The target is a DUF4440 domain-containing protein from a Rhodospirillaceae bacterium: MSLAVDASGFPAYWSSLVNERKGEAVLDLYDPEATLLPTFSPNITVGRFALNAYFEGLLSRDSLCVTLHEETVTVVQPAESTAVVSGYYDFAYEDAGKLLTYPSRFTFALDLKRSAPILHHHSSQIPGALS

The starting design is a 90-residue minibinder: GAADRRELQRLLAALQPLVARMMRPGISEEELERLKEEARVQVRKIVDFLRRSPDSPIPEDHLDDVMEDVEGASPRILRSMAATFADHLQ

Here is the predicted structure of the unmutated complex.
Amino acid sequence: MSLAVDASGFPAYWSSLVNERKGEAVLDLYDPEATLLPTFSPNITVGRFALNAYFEGLLSRDSLCVTLHEETVTVVQPAESTAVVSGYYDFAYEDAGKLLTYPSRFTFALDLKRSAPILHHHSSQIPGALS
Amino acid sequence: GAADRRELQRLLAALQPLVARMMRPGISEEELERLKEEARVQVRKIVDFLRRSPDSPIPEDHLDDVMEDVEGASPRILRSMAATFADHLQ
Repeated sequence: MSLAVDASGFPAYWSSLVNERKGEAVLDLYDPEATLLPTFSPNITVGRFALNAYFEGLLSRDSLCVTLHEETVTVVQPAESTAVVSGYYDFAYEDAGKLLTYPSRFTFALDLKRSAPILHHHSSQIPGALS
Repeated sequence: GAADRRELQRLLAALQPLVARMMRPGISEEELERLKEEARVQVRKIVDFLRRSPDSPIPEDHLDDVMEDVEGASPRILRSMAATFADHLQ
């Protein structure tokens, strides 16, 4: 299915695919040369093999859920087909029966004309209070 | 087992310097293409080893993806492949 890509709606679409465990559909959103700076890995990740390994790890987490904060989504559109979309989402999953939650920030750099529109995706955890 | 982990470590140790050298500023196109081909050879050796390993942590279809991608892989993709192989050693 080719979705008409609305830049402001793209993070919700991405989040829905993750929450539905549609791993192959998530991978298909990334351009073959896209760079991912992932929430739960220190590696800059490029290419289907590396992205697949990352998302298999992510999607295997028990009760994994992405909660998008839609009100935080900000779109900057430097050209008709190019968008930079930023905002906040939370990742949550269970580890040994305990719910862990990771408030995070994202940026998607998108080419809206492509069926694989993600050129760059940066996802970073928000630093917590030090104890 | 332990012997398989050591062999994979040895194969990966041959790949990692190649991908690091590709990132050197000012590298000539000729040297870059030679390094890319050497890296492809090492990636193929790693895949061959993993296919014969009875407890490979990497599924066969993922190894098929590596073989499809390696032919045209950019230095960034080759480096990411190397990092991904290394992550499976942990």

The site on the target combines a helical stretch (Arg48, Phe49, Ala50, Asn52, Ala53 and Glu56) with loop residues (Glu33, Ser41 and Asn43 through Gly47). The binder faces it mainly with helices 3 and 4. All structures here are computed, and all effects on binding are inferred from those models, not measured. Each trial mutates the parent, meaning the best design so far.

## Trial 1: Asp87

What does D87A do in binder helix 4? Predicted binding is about unchanged. Asp87 hydrogen-bonds to the target's Asn43, whereas alanine makes no lasting contact with the target. The bond appears dispensable, perhaps because water can satisfy these polar groups about as well. The starting design remains the parent.

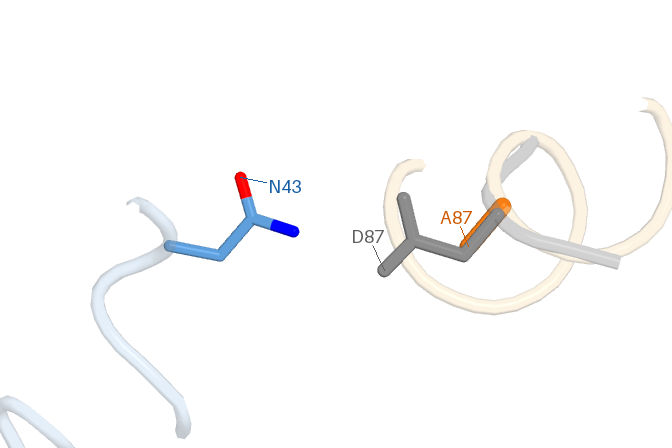
D87A beside the target's Asn43, with the old side chain in gray, the new one in orange and target residues in blue. Each close-up shows one of several predicted models, with close polar atoms joined by dashes; the text counts only contacts that most of the models share.

## Trial 2: His62

How does H62L fare in helix 3? It is predicted to boost binding. His62 lies against the target's Phe49, Asn52 and Glu56, hydrogen-bonding to the last two. Leucine gives up those bonds but still touches these residues and also reaches Ala53. A nonpolar side chain probably suits the surface formed by Phe49 and Ala53 better.

Nearby, the binder's Asp65 now rests against the target's Arg48 and Phe49, and its Asp61 comes close to the similarly charged Glu56. H62L is carried forward.

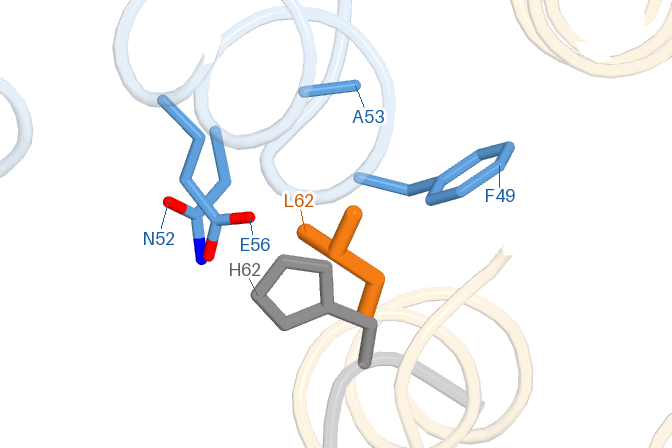
H62L with the target's Phe49, Asn52, Ala53 and Glu56.

## Trial 3: Val66

What happens with V66L, a turn further along helix 3? The mutation is predicted to diminish binding sharply. Both valine and leucine touch the target's Phe49, but with leucine the binder's Thr84 loses contact with the target's Ala50. The longer side chain may crowd Phe49 and disturb the way helix 4 sits. The parent keeps valine.

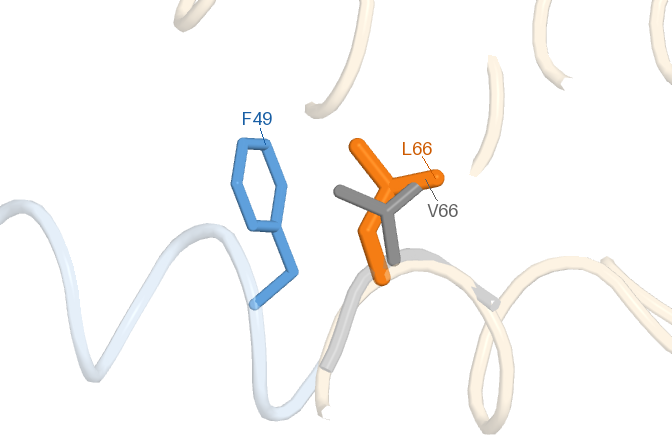
V66L next to the target's Phe49.

## Trial 4: Ile77

Does I77V matter in helix 4? It makes no appreciable difference to predicted binding. Isoleucine meets Val46 in the target's loop, and valine, one carbon shorter, does the same. Either branched nonpolar side chain seems adequate for this contact, and the parent stays as it is.

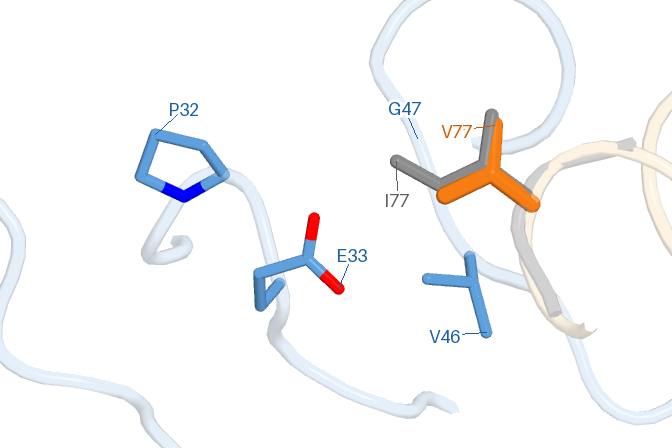
I77V with the target's Pro32, Glu33, Val46 and Gly47.

## Trial 5: Val66

And what about V66A in helix 3? This mutation is predicted to boost binding. Alanine still touches the target's Phe49, although the binder's Ser74 loses its hydrogen bond to the target's Glu33.

No new contact accounts for the gain. Still, alanine beats valine and valine beats leucine, which suggests that space against the ring is tight. Alanine is also better than valine at forming helices. The parent becomes H62L/V66A.

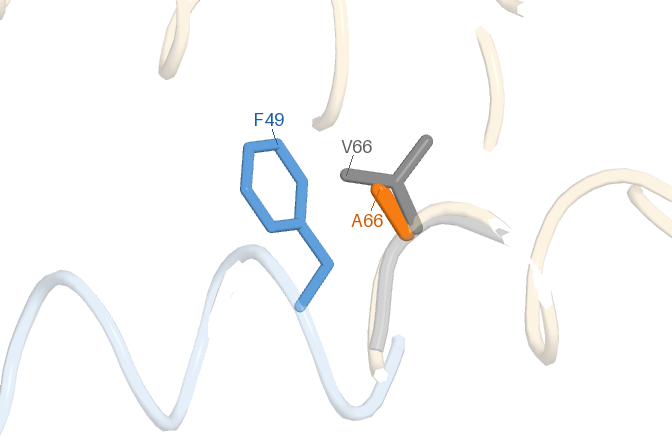
V66A next to the target's Phe49.

## Trial 6: Thr84

What does T84F do in helix 4? It is predicted to diminish binding greatly. Threonine sits against the target's Phe49 and Ala50, while phenylalanine touches Phe49 and Ala53 instead.

Contacts shift well beyond the mutation. The binder's Ile58 leaves Phe49, Asp65 leaves Arg48, and Asp69 trades Gly47 for Phe49, while Ser74 regains its bond to Glu33. The ring is probably too bulky to fit without moving the binder. Threonine stays.

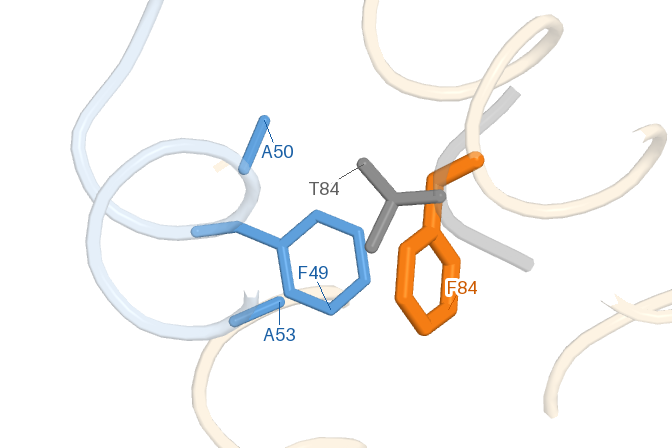
T84F with the target's Phe49, Ala50 and Ala53.

## Trial 7: Ser80

How does S80F, also in helix 4, turn out? Here the models predict that binding is strongly diminished. Ser80 nestles against the target's Thr45 and Val46 and hydrogen-bonds to the Val46 backbone. Phenylalanine touches Ile44 and Val46, but has no hydroxyl to make that bond.

The binder's Asp69 also loses Gly47, and Ala83 loses Asn43. A small polar residue seems to suit this close approach to the target's loop, though the trial cannot separate the missing bond from the added bulk. The mutation is dropped.

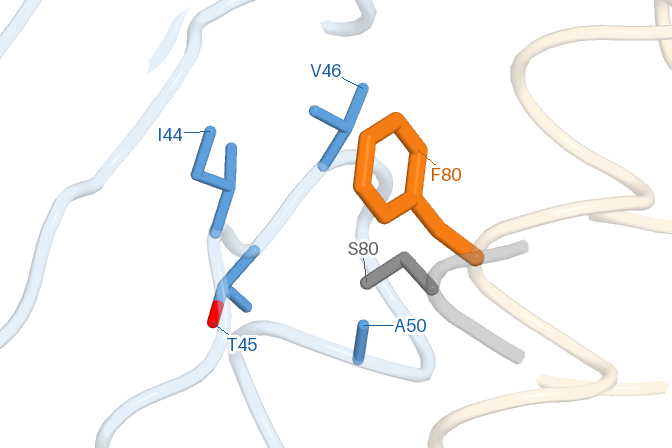
S80F with the target's Ile44, Thr45, Val46 and Ala50.

## Trial 8: Ser74

What comes of S74T, in the binder loop before helix 4? It is predicted to diminish binding. Serine only grazes the target's Glu33 in this parent, and threonine makes no consistent target contact.

The visible losses lie elsewhere: the binder's Arg76 gives up its salt bridge to Glu33, and Ile58 slips off Phe49. Threonine's extra methyl group may alter the loop's shape and so the placement of neighboring residues. Serine is retained.

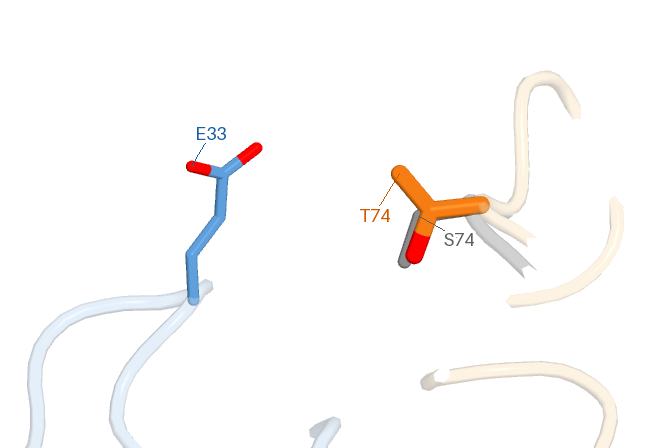
S74T near the target's Glu33.

## Trial 9: Thr84

How does T84I compare with the parent? Binding is predicted to diminish, though less severely than with phenylalanine. Isoleucine preserves threonine's contacts with the target's Phe49 and Ala50 and adds Ala53, so the contacts alone do not explain the decline. Both replacements are larger than threonine and lack its hydroxyl, and either feature could matter. The parent is unchanged.

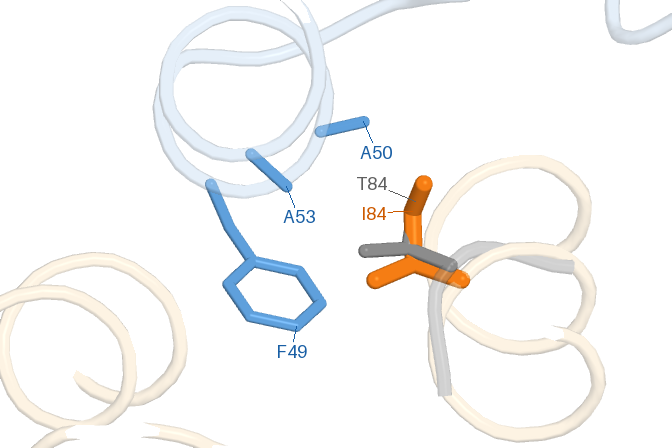
T84I with the target's Phe49, Ala50 and Ala53.

## Trial 10: Asp61

What is the effect of D61H in helix 3? The models predict a boost in binding. Asp61 holds a negative charge near the target's Glu56, which is also negative. Histidine instead lies against Glu56 and hydrogen-bonds to it. Replacing a repulsion with a favorable contact is the likely source of the gain. The parent is now D61H/H62L/V66A.

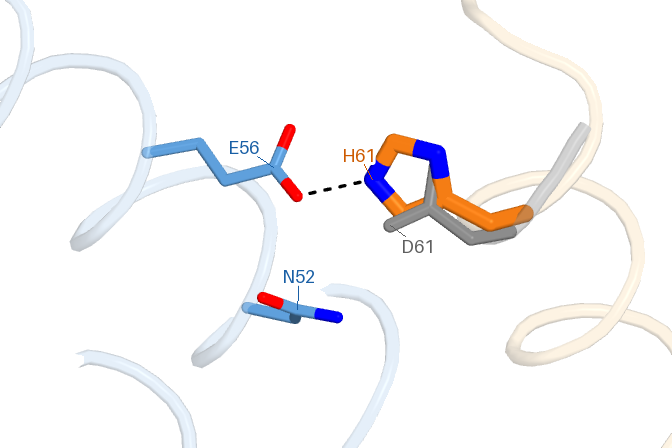
D61H with the target's Asn52 and Glu56.

## Trial 11: Asp69

Does D69E change things in helix 3? Predicted binding holds about level. Like aspartate, glutamate touches the target's Gly47 and Arg48 and hydrogen-bonds to the backbone of Arg48 and Phe49. Backbone NH groups at the start of a helix are good partners for a carboxylate, and either side chain length appears to reach them.

The binder's Ile77 gains a contact with Gly47, while Asp65 loses one with Arg48. Aspartate stays in the parent.

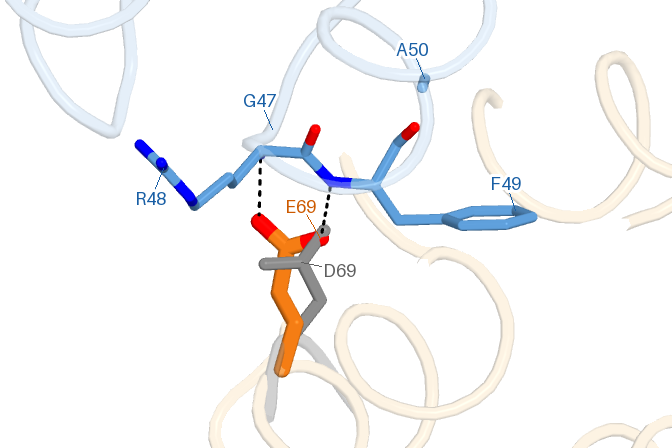
D69E with the target's Gly47, Arg48, Phe49 and Ala50.

## Trial 12: Phe85

What happens with F85K in helix 4? It is predicted to diminish binding substantially. Phe85 presses against the target's Phe49, whereas the charged, flexible lysine finds no stable partner on the target.

The interface rearranges too. The binder's Ile58 leaves Phe49 and His61 leaves Glu56, while Leu12 reaches Phe49, and His88 and Leu89 reach Ala53. These new contacts apparently cannot make up for the disrupted nonpolar packing. The mutation is not kept.

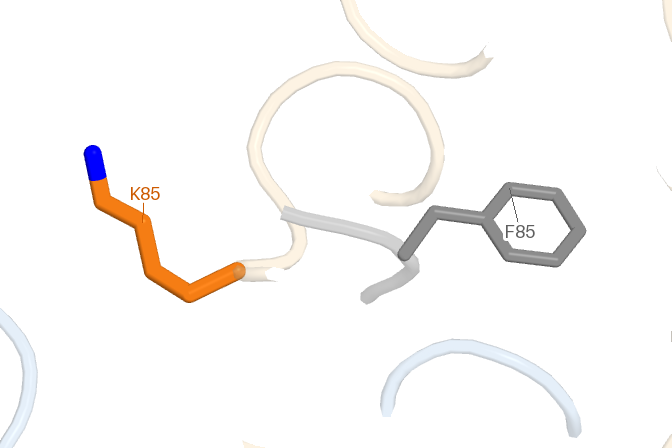
F85K, with the old binder laid onto the new pose and no target residue close enough to be drawn.

## Trial 13: Ala83

How does A83E fare in helix 4? Its predicted effect is negligible. Alanine touches the target's Asn43, and so does glutamate, without adding a hydrogen bond. The position probably has enough access to water to accommodate a longer, charged side chain. The parent keeps alanine.

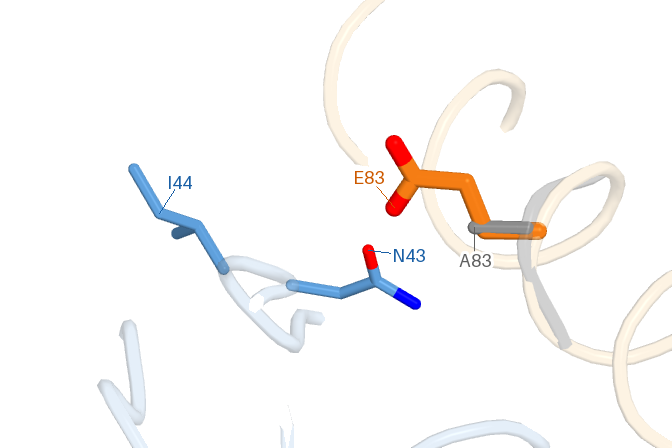
A83E with the target's Asn43 and Ile44.

## Trial 14: Thr84

What does T84F do now that the parent carries His61? Once again, it is predicted to diminish binding sharply. The ring keeps the target's Phe49 but exchanges Ala50 for Ala53. The binder's Ile58 and Leu62 both lose Phe49, and Asp65 loses Arg48, although a few contacts form elsewhere. A similar result in two parents strengthens the inference that the ring does not fit, and Thr84 remains.

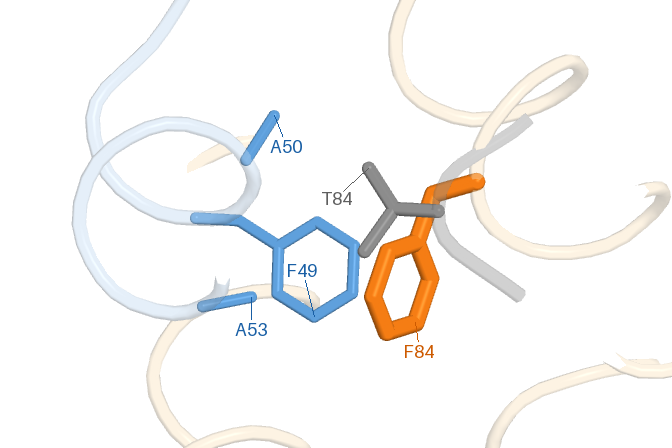
T84F in the His61 parent, with the target's Phe49, Ala50 and Ala53.

## Trial 15: Phe85

What about F85Y in helix 4? Predicted binding is greatly diminished. Tyrosine touches the target's Phe49 just as phenylalanine does, so the contacts offer no explanation. One possibility is that the added hydroxyl lands in nonpolar surroundings without a hydrogen-bonding partner. That would agree with the lysine result, since both mutations introduce a polar group. Phenylalanine stays.

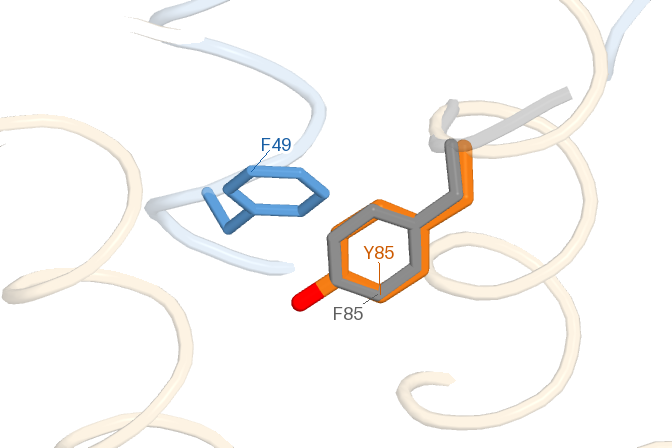
F85Y next to the target's Phe49.

## Trial 16: Ala66

How does A66Y play out in helix 3? It is predicted to diminish binding severely. Alanine sits against the target's Phe49, but with tyrosine the model cannot place the binder reliably, so no new contacts can be described. The outcome fits the size trend from alanine through valine to leucine, suggesting there is no room for a ring. Ala66 is retained.

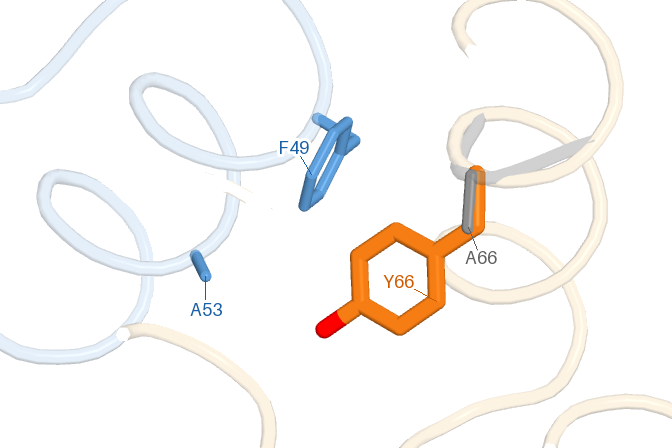
A66Y with the target's Phe49 and Ala53.

## Trial 17: Leu62

What follows from L62Y in helix 3? The prediction is for much diminished binding. In this parent, leucine covers the target's Phe49, Asn52 and Ala53. Tyrosine keeps the first two but touches Glu56 in place of Ala53.

Meanwhile, the binder's His61 loses its hold on Glu56, hydrogen bond included, and Ile58 loses Phe49. The large ring probably fits this surface poorly and displaces its neighbors. The parent keeps leucine.

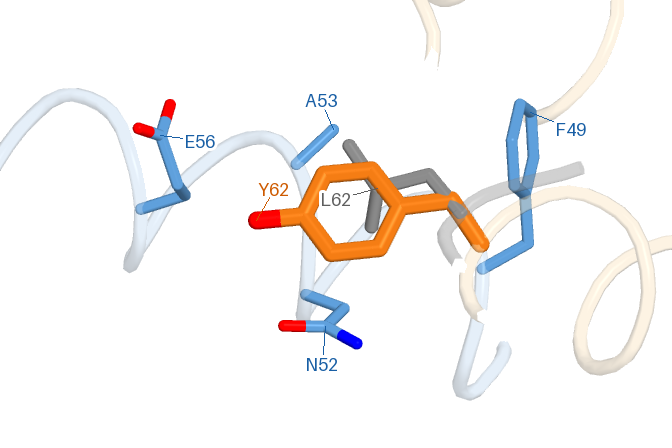
L62Y with the target's Phe49, Asn52, Ala53 and Glu56.

## Trial 18: Asp69

What does D69Y do in helix 3? The mutation is predicted to diminish binding heavily. Tyrosine still touches the target's Arg48, but loses Gly47 and aspartate's hydrogen bonds to the Arg48 and Phe49 backbone.

The binder's Ile58 and Leu62 also come off Phe49, while Ser74 and Arg76 form hydrogen bonds with the target's Glu33. Since glutamate is tolerated here, the carboxylate's grip on the backbone is probably what counts, though tyrosine's bulk may contribute. Asp69 stays.

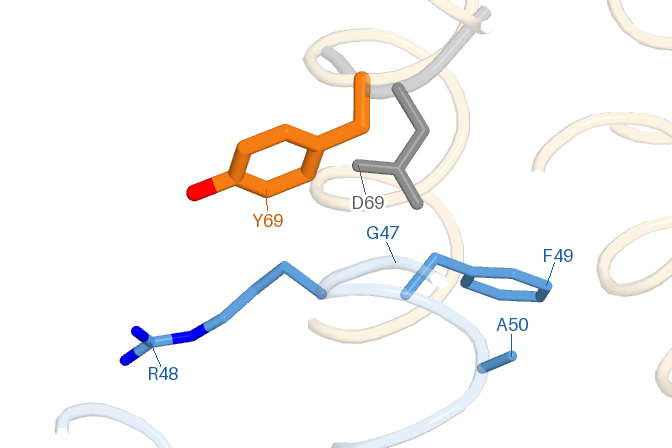
D69Y with the target's Gly47, Arg48, Phe49 and Ala50.

## Trial 19: Leu62

Where does L62A leave the design? Binding is predicted to diminish by a wide margin. Alanine keeps leucine's contact with the target's Phe49 but cannot reach Asn52 or Ala53, and the binder's His61 no longer rests against Glu56. With histidine, tyrosine and alanine all falling short of leucine, this position appears to suit a medium-sized nonpolar residue. The mutation is set aside.

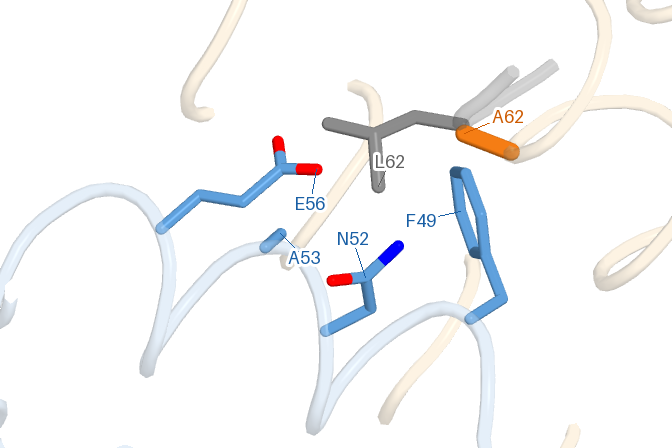
L62A with the target's Phe49, Asn52, Ala53 and Glu56.

## The best design

The best design overall is D61H/H62L/V66A, with all its mutations in helix 3. Its interface is modelled with confidence, and it is predicted to bind much better than the starting design.

Its sequence is: GAADRRELQRLLAALQPLVARMMRPGISEEELERLKEEARVQVRKIVDFLRRSPDSPIPEHLLDDAMEDVEGASPRILRSMAATFADHLQ

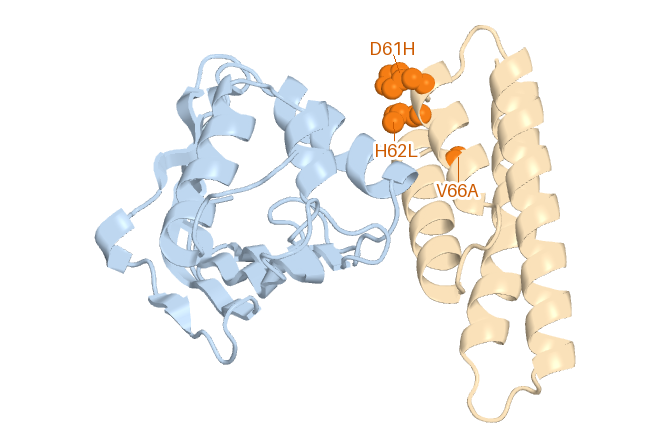
The whole final complex, with the target in pale blue, the binder in pale orange and side chains that differ from the start as orange spheres.

## What this target wants

The predictions favor a closely fitted, mostly nonpolar surround for the target's Phe49. On the binder, that means a small residue at 66, leucine at 62, threonine at 84 and phenylalanine at 85. Ile58 and Met81 also touch the ring, but are not varied here.

Around this center, the models favor a carboxylate at binder position 69 for the backbone of the target's Arg48 and Phe49, serine at 80 for the Val46 backbone, and histidine at 61 to pair with Glu56. Serine is preferred over threonine at 74, while positions 77, 83 and 87 tolerate the substitutions tried.

The predictions argue against extra bulk at 66, 80 and 84, tyrosine at 62 or 69, alanine at 62, polar groups at 85, and a negative charge beside the target's Glu56.